Q: The target is arginine deiminase from Sphingobium: MTLDPADMKAFDACARIVTLASLHMDANDADALVRLFTEDLEFVRPSTYPDVAIRGRAELHAAIAERDRHMVSRHIASNIAPYRVSADRIVVKSYFTHFRGWRDIGSDEPIPITETLRSMGEYEDHLVCADGEWLIARRVAKFLFGGL

The starting nanobody, numbered sequentially, is: QVQLVESGGGLVQAGGSLRLSCAVSGRTFNLYFVGWFRQAPGKEREFVAGILLYRGTTYVADSAKGRFTISRDNAKNSVYLQMDSLKPEDTALYYCAASDWFSKSLQTLARLLDYWGQGTQVTVSS

Backbone model:
């Protein structure tokens, strides 16, 4: 279980991947982001039904690479809880807190908090392992709180 | 969920004008993008015009530049497509779509837009 040294190493790796995914998405680093996922990934975004998901690295890359440059986005991952399903499959459940705002390109002025969109929800990430490398095969995101 | 209802379609002579409306309602708290797509018989669905709700930035497809204008009315939660100098080639079923994200790759990523209306028919006679 979580006290097994092999599980601890795998859990740490999977939790790190979940954290890095939020950082790369917020940095609009499409190249780095897709490398955290399997080539046949499925990502169900929080505003869509399950049958309308991002499928594959090419779609995920395109969705991130050409985002509006005025947008500032921060996903804060928390309560990151990995658990083992099998030798090569780990599920990570976590919360996300998301701030989104907009400012002029090149500005470094903080966005007033009253001008931000704020939401919170949950990720369920299914990671698979091949040759010691953990990758996200499926992400499901759901909103719990939004607005303000 | 979010609901999108298009209106304003109809039959018009070439050179004429129409204004399409998309009424947006429901759980709209994270919506960021609203846009128009169209599908002519025997053709793939194509992007026409879109607007980012935050700053009002607009994008218009090359086939519609100079002829179509997209705008919004926040008081009515509506997005409009003003279509001028209409051509028979503009004949299509016009769909409103909305999402909490945006990418300039909308033509290839249209299926990933979160919400779609049922469409309104525009027919341009010669």
């Amino acid at each position: 279980m979580t006290l097994d040294p092999a599980d601890m190493k795998a859990f740490d790796a999977c939790a790190r991947i979940v954290t890095l995914a939020s950082l790369h998405m917020d940095a609009n680093d499409a190249d780095a982001l897709v490398r955290l996922f399997t080539e046949d990934l499925e990502f169900v975004r929080p505003s869509t039904y399950p049958d309308v998901a991002i499928r594959g690295r090419a779609e995920l890359h395109a969705a991130i690479a050409e985002r509006d440059r005025h947008m500032v986005s921060r996903h804060i991952a928390s309560n990151i809880a990995p658990y083992r399903v099998s030798a090569d499959r780990i599920v990570v459940k976590s919360y996300f807190t998301h701030f989104r705002g907009w400012r002029d390109i090149g500005s470094d002025e903080p966005i007033p908090i009253t001008e931000t969109l704020r939401s919170m929800g949950e990720y369920e990430d299914h990671l698979v392992c091949a040759d010691g490398e953990w990758l996200i095969a499926r992400r499901v995101a759901k909103f719990l709180f939004g607005g303000l | 969920q979010v609901q999108l209802v298009e209106s304003g379609g109809g039959l018009v002579q070439a050179g004429g004008s129409l204004r399409l409306s998309c009424a947006v309602s429901g759980r709209t708290f994270n919506l960021y993008f609203v846009g128009w797509f169209r599908q002519a018989p025997g053709k793939e669905r194509e992007f026409v015009a879109g607007i980012l709700l935050y700053r009002g930035t607009t994008y218009v497809a090359d086939s519609a530049k100079g002829r179509f204008t997209i705008s919004r009315d926040n008081a009515k939660n509506s997005v409009y497509l003003q279509m001028d100098s209409l051509k028979p080639e503009d004949t299509a079923l016009y769909y409103c779509a909305a999402s909490d994200w945006f990418s300039k790759s909308l033509q290839t990523l249209a299926r990933l837009l979160d919400y779609w209306g049922q469409g309104t028919q525009v027919t341009v006679s010669s």

A: All structures and binding effects here are predictions; none are measured.

Q: Does combining Tyr32→Glu, Tyr54→Glu and Arg55→Thr improve binding, or is it a liability?

A: It's a large predicted liability. In the starting binder, both tyrosines hydrogen-bond to and lie against the target's Trp102, while Arg55 forms a salt bridge with the target's Asp104. The mutant has no reliable pose, and the blame can't be divided among the three mutations.

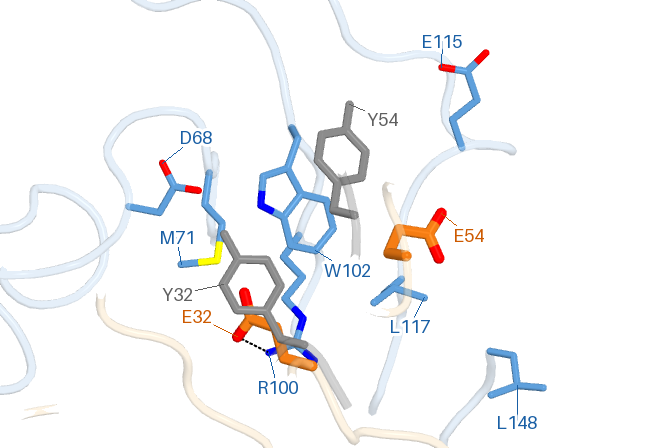
Tyr32→Glu and Tyr54→Glu near the target's Asp68, Arg100 and Trp102, with old side chains gray, new ones orange and target residues blue. Only one of the repeated predictions is pictured each time, with dashes for its possible hydrogen bonds; a bond that most other predictions lack is treated as absent in the text.

Q: With Thr108→Val in CDR3, would the complex be more or less stable?

A: Less stable, as modelled. Threonine makes no steady contact, whereas valine touches the target's Ala62. However, the binder's Ser103 loses its hydrogen bond to that alanine's backbone, and its Asp100 loses one to the target's Arg100. The added contact may come at the cost of the loop's fit.

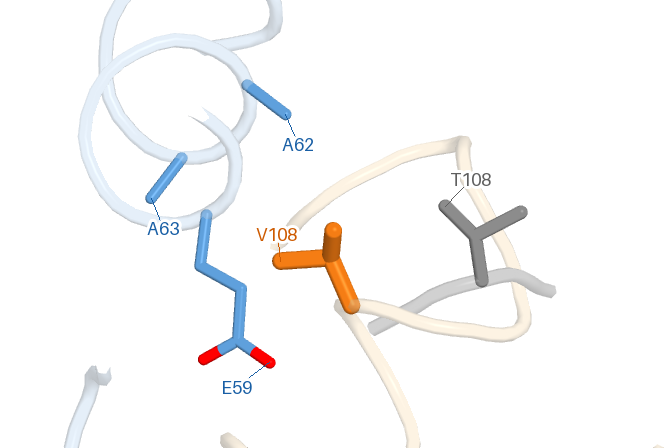
Thr108→Val beside the target's Glu59, Ala62 and Ala63.

Q: Suppose Gln107→Leu goes into CDR3. What happens to binding?

A: Predicted binding increases greatly, and this mutant becomes the reference. Neither side chain contacts the target steadily, so the effect looks indirect. The binder's Ser103 gains hydrogen bonds to the backbone of the target's Ala63 and Glu66, although the salt bridge to Asp104 goes. Leucine may help settle CDR3 against this surface.

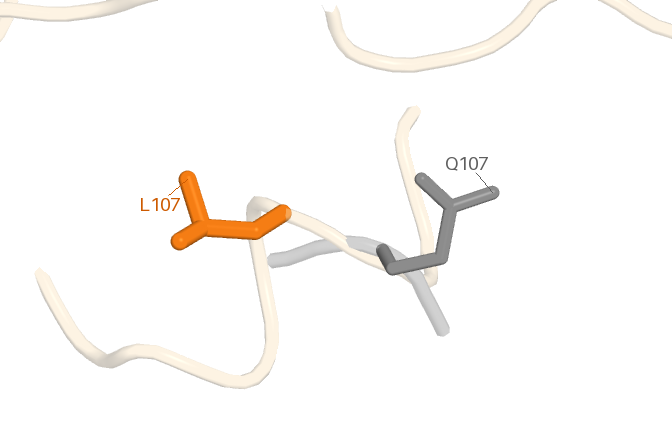
Gln107→Leu, with no target residue close enough to draw.

Q: In which direction do Phe29→Tyr and Tyr54→Glu together push binding?

A: Upward, by prediction, making this the new reference. In CDR1, Tyr29 rests on the target's Gly146 and Gly147, as phenylalanine did. In CDR2, Glu54 keeps contact with the target's Trp102, which the binder's Arg55 now joins. Neither mutation can take sole credit, but Glu54 is evidently tolerated here.

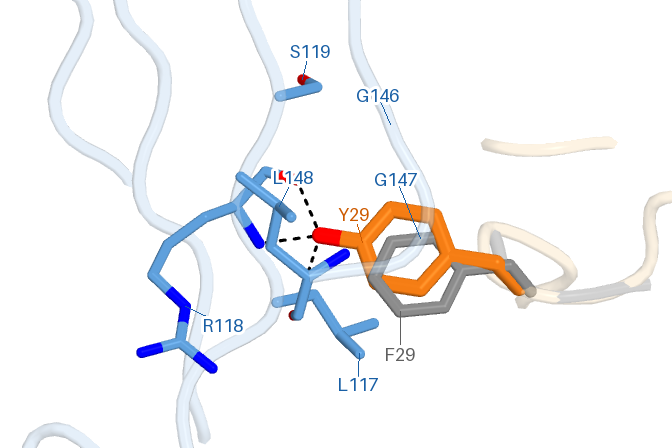
Phe29→Tyr near the target's Leu117, Gly146 and Gly147.

Q: Does this reference bind the target better with Thr108→Val?

A: No, it's predicted to bind worse. This time neither threonine nor valine holds a target contact. Despite gains elsewhere, the binder's Ser103 loses its bonds to the target's Ala63 and Glu66. Valine resembles threonine in shape but lacks the hydroxyl, which may help organize the loop.

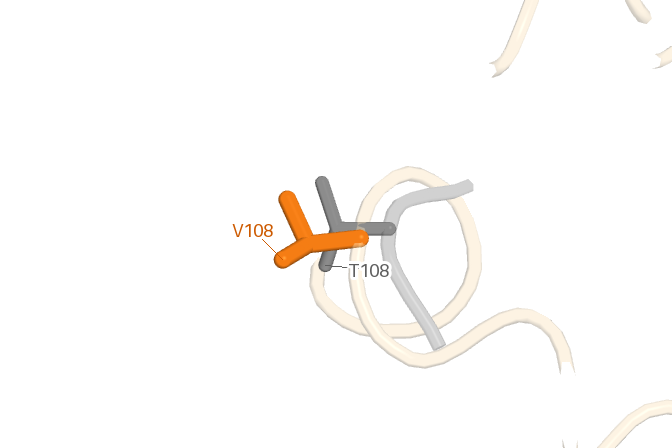
Thr108→Val, with no target residue within drawing range.

Q: Is Ser103→Glu an improvement or a liability?

A: A severe liability, as computed. This CDR3 serine nestles against the target, hydrogen-bonding to the backbone of Ala62, Ala63 and Glu66. With glutamate, no dependable pose emerges. It is probably too long for the spot, and its charge may repel the target's Glu66.

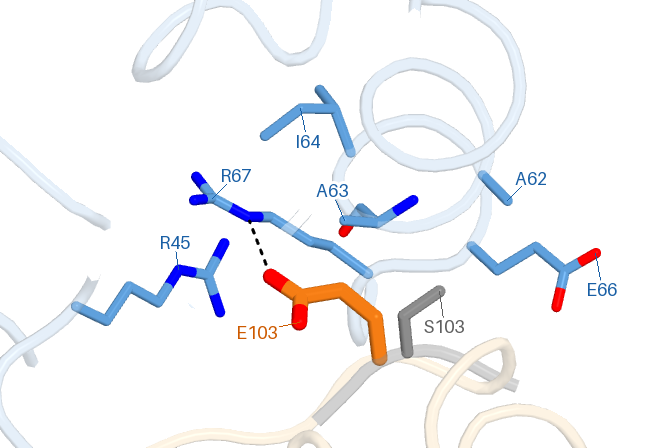
Ser103→Glu among the target's Ala62, Ala63, Glu66 and Arg67.

Q: Would Tyr29→Leu, Ser103→Asn and Lys104→Ser make the complex more or less stable?

A: Much less stable, in the prediction. Leu29 leaves the target's two glycines and only grazes its Leu117. Asn103 still bonds to the target's backbone but loses serine's packing, and Ser104 lacks lysine's backbone bond to the target's Glu66. The whole binder shifts, and any of the three could be responsible.

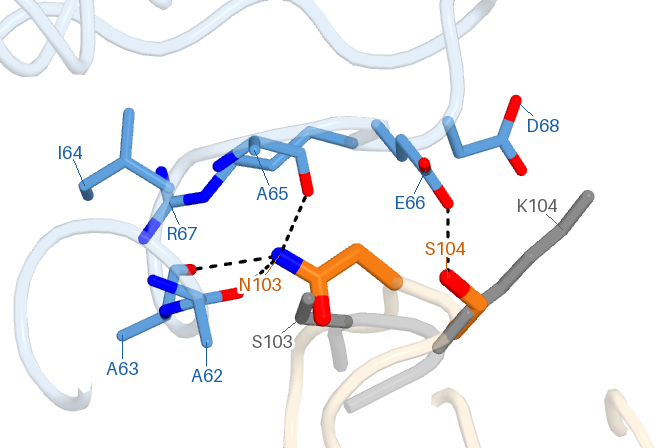
Ser103→Asn and Lys104→Ser along the target's Ala62 to Asp68.

Q: What happens to binding with Tyr32→Glu, Ala110→Glu and Leu113→Met?

A: It's expected to increase, and the mutant becomes the reference. Glu32 trades tyrosine's hydrogen bond to the target's Asp68 for a salt bridge with its Arg100, while staying against Trp102. CDR3 positions 110 and 113 have no steady target contact before or after. The charge pairing is a plausible cause, though it isn't tested alone.

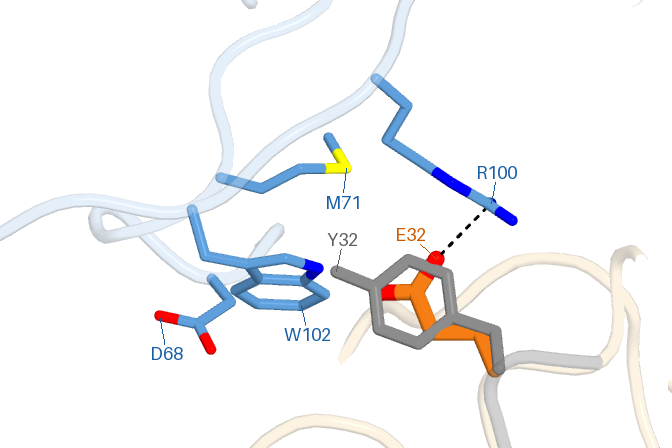
Tyr32→Glu with the target's Asp68, Met71, Arg100 and Trp102.

Q: Which way does Tyr29→Arg push binding?

A: Nowhere; predicted binding stays about level, so the reference stands. Arginine leaves the target's Gly146 and Gly147 to lie against Leu148 and hydrogen-bond to its backbone. One set of contacts seems to compensate for the other.

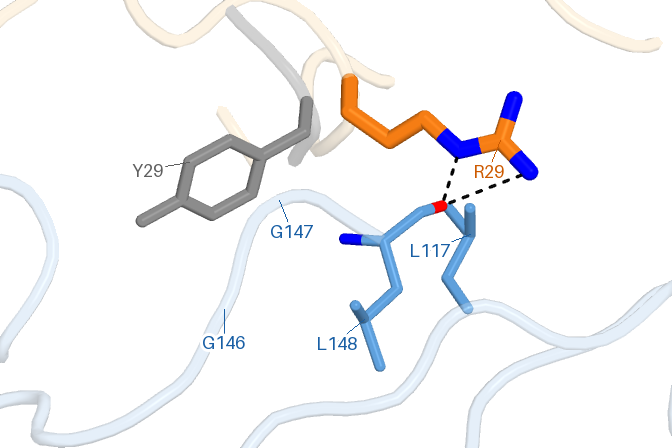
Tyr29→Arg near the target's Gly146, Gly147 and Leu148.

Q: Does the nanobody bind better with Arg111→His?

A: No, about the same in the model, and arginine stays. This CDR3 residue forms a salt bridge with the target's Glu59 but also sits near the target's positive Arg55. Histidine hydrogen-bonds to Glu59 instead, perhaps giving up attraction and repulsion in similar measure.

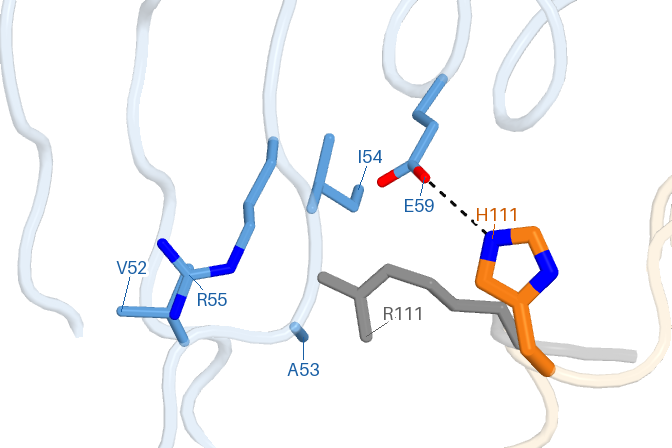
Arg111→His beside the target's Arg55 and Glu59.

Q: Do Glu54→Val and Leu112→Gln help binding or hinder it?

A: They're predicted to hinder it badly. In the reference, Glu54 lies against the target's Trp102 and Leu112 against its Glu59. Valine is shorter and branched, and glutamine makes a greasy position polar, but without a trustworthy pose the cause remains open.

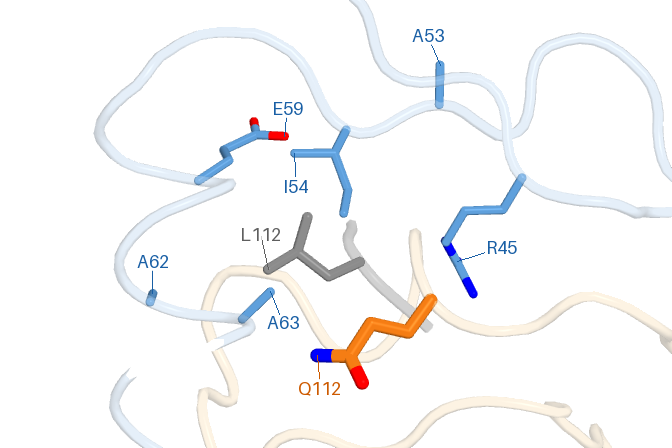
Leu112→Gln near the target's Arg45, Ile54 and Glu59.

Q: If Ser103→His and Arg111→Lys went in, would the complex be more or less stable?

A: Far less stable, as computed, with no convincing pose. Lysine retains the charge that pairs with the target's Glu59, whereas histidine puts a ring where serine fits against the target's Ala62 and Ala63. Crowding at 103 is the likelier explanation, though lysine may contribute.

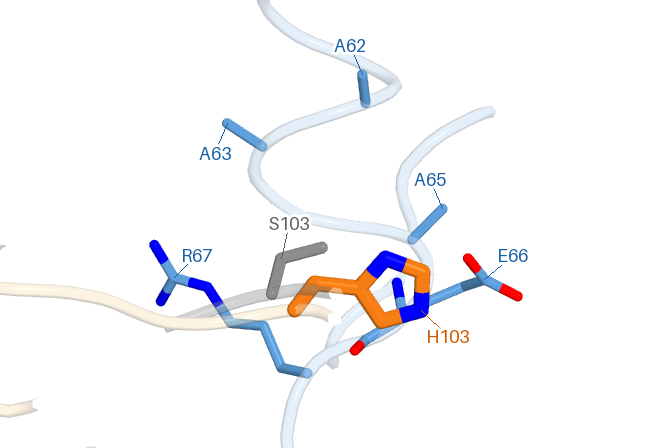
Ser103→His laid onto the reference's pose, near the target's Ala62, Ala63 and Glu66.

Q: Suppose CDR3 takes Asp100→Leu and Trp101→Asp. What happens to binding?

A: Predicted binding decreases sharply. Leu100 reaches the target's Phe143 but loses aspartate's hydrogen bond to Ser47. Asp101 forms salt bridges with the target's Arg45 and Arg100, replacing tryptophan's packing on Arg45 and Ala63. Exposed charge pairs may not repay the loss of a broad ring, although the two mutations aren't separated.

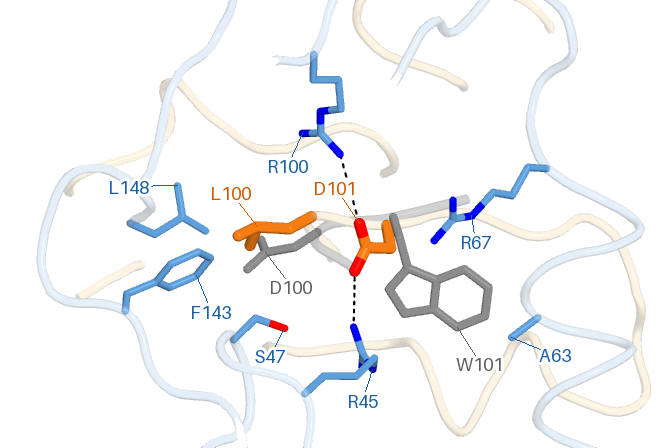
Asp100→Leu and Trp101→Asp near the target's Arg45, Ser47, Arg100 and Phe143.

Q: In which direction do Arg27→Lys, Ser103→Phe and Arg111→Val push binding?

A: Steeply downward, by prediction. In CDR1, Lys27 drops arginine's faint contacts around the target's Pro46. Phe103 lies against the target's Ala62, Ala63 and Glu66 but can't make serine's hydrogen bond. Val111 forfeits the salt bridge to the target's Glu59. Either lost polar contact could matter.

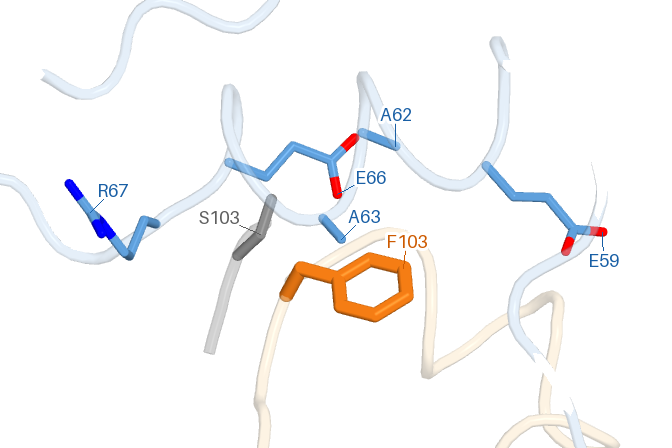
Ser103→Phe against the target's Ala62, Ala63 and Glu66.

Q: Does the binder do better with Phe102→Asn and Ser103→Gln?

A: No, its modelled binding is much worse. Position 102 only brushes the target with either side chain. Gln103 bonds to the backbone of the target's Ala63 rather than Ala62, and the binder shifts, its Asn30 losing a bond to the target's Arg100. This fits a shortage of room at 103, though losing phenylalanine could also unsettle the loop.

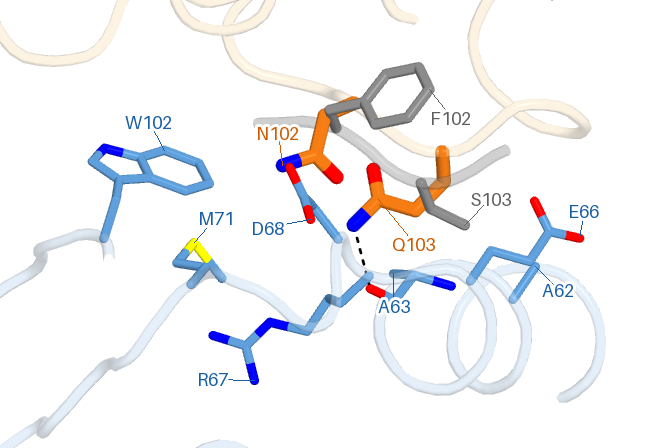
Phe102→Asn and Ser103→Gln near the target's Ala63, Glu66 and Met71.

Q: Which design is best overall?

A: The current reference, carrying Phe29→Tyr, Tyr32→Glu, Tyr54→Glu, Gln107→Leu, Ala110→Glu and Leu113→Met. It is predicted to bind far better than the start, with a confidently modelled interface.

Its sequence is: QVQLVESGGGLVQAGGSLRLSCAVSGRTYNLEFVGWFRQAPGKEREFVAGILLERGTTYVADSAKGRFTISRDNAKNSVYLQMDSLKPEDTALYYCAASDWFSKSLLTLERLMDYWGQGTQVTVSS

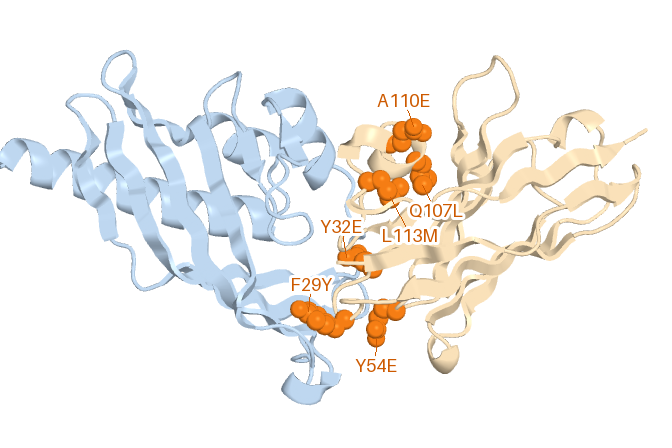
The final complex, with the target pale blue, the binder pale orange and mutated side chains as orange spheres.

Q: What does this target want from a binder?

A: The predictions favor a CDR3 fitted closely to the target's Ala62, Ala63 and Glu66, with a small serine at 103. Every mutant with a larger residue there fares much worse, though only glutamate is tested alone. Behind the interface, they favor Leu107 over glutamine and Thr108 over valine.

The best model also places the binder's Trp101 and Asp114 against the target's Arg45, Asp100 against Ser47, and Leu112 against Glu59. Position 111 accepts arginine or histidine, both hydrogen-bond donors for Glu59. In CDR1 and CDR2, Glu32 pairs with the target's Arg100 and joins Glu54 and Arg55 around its Trp102, while position 29 accepts tyrosine or arginine.

The predictions argue against enlarging Ser103, removing Thr108's hydroxyl, or replacing Asp100 and Trp101 together, even for extra salt bridges.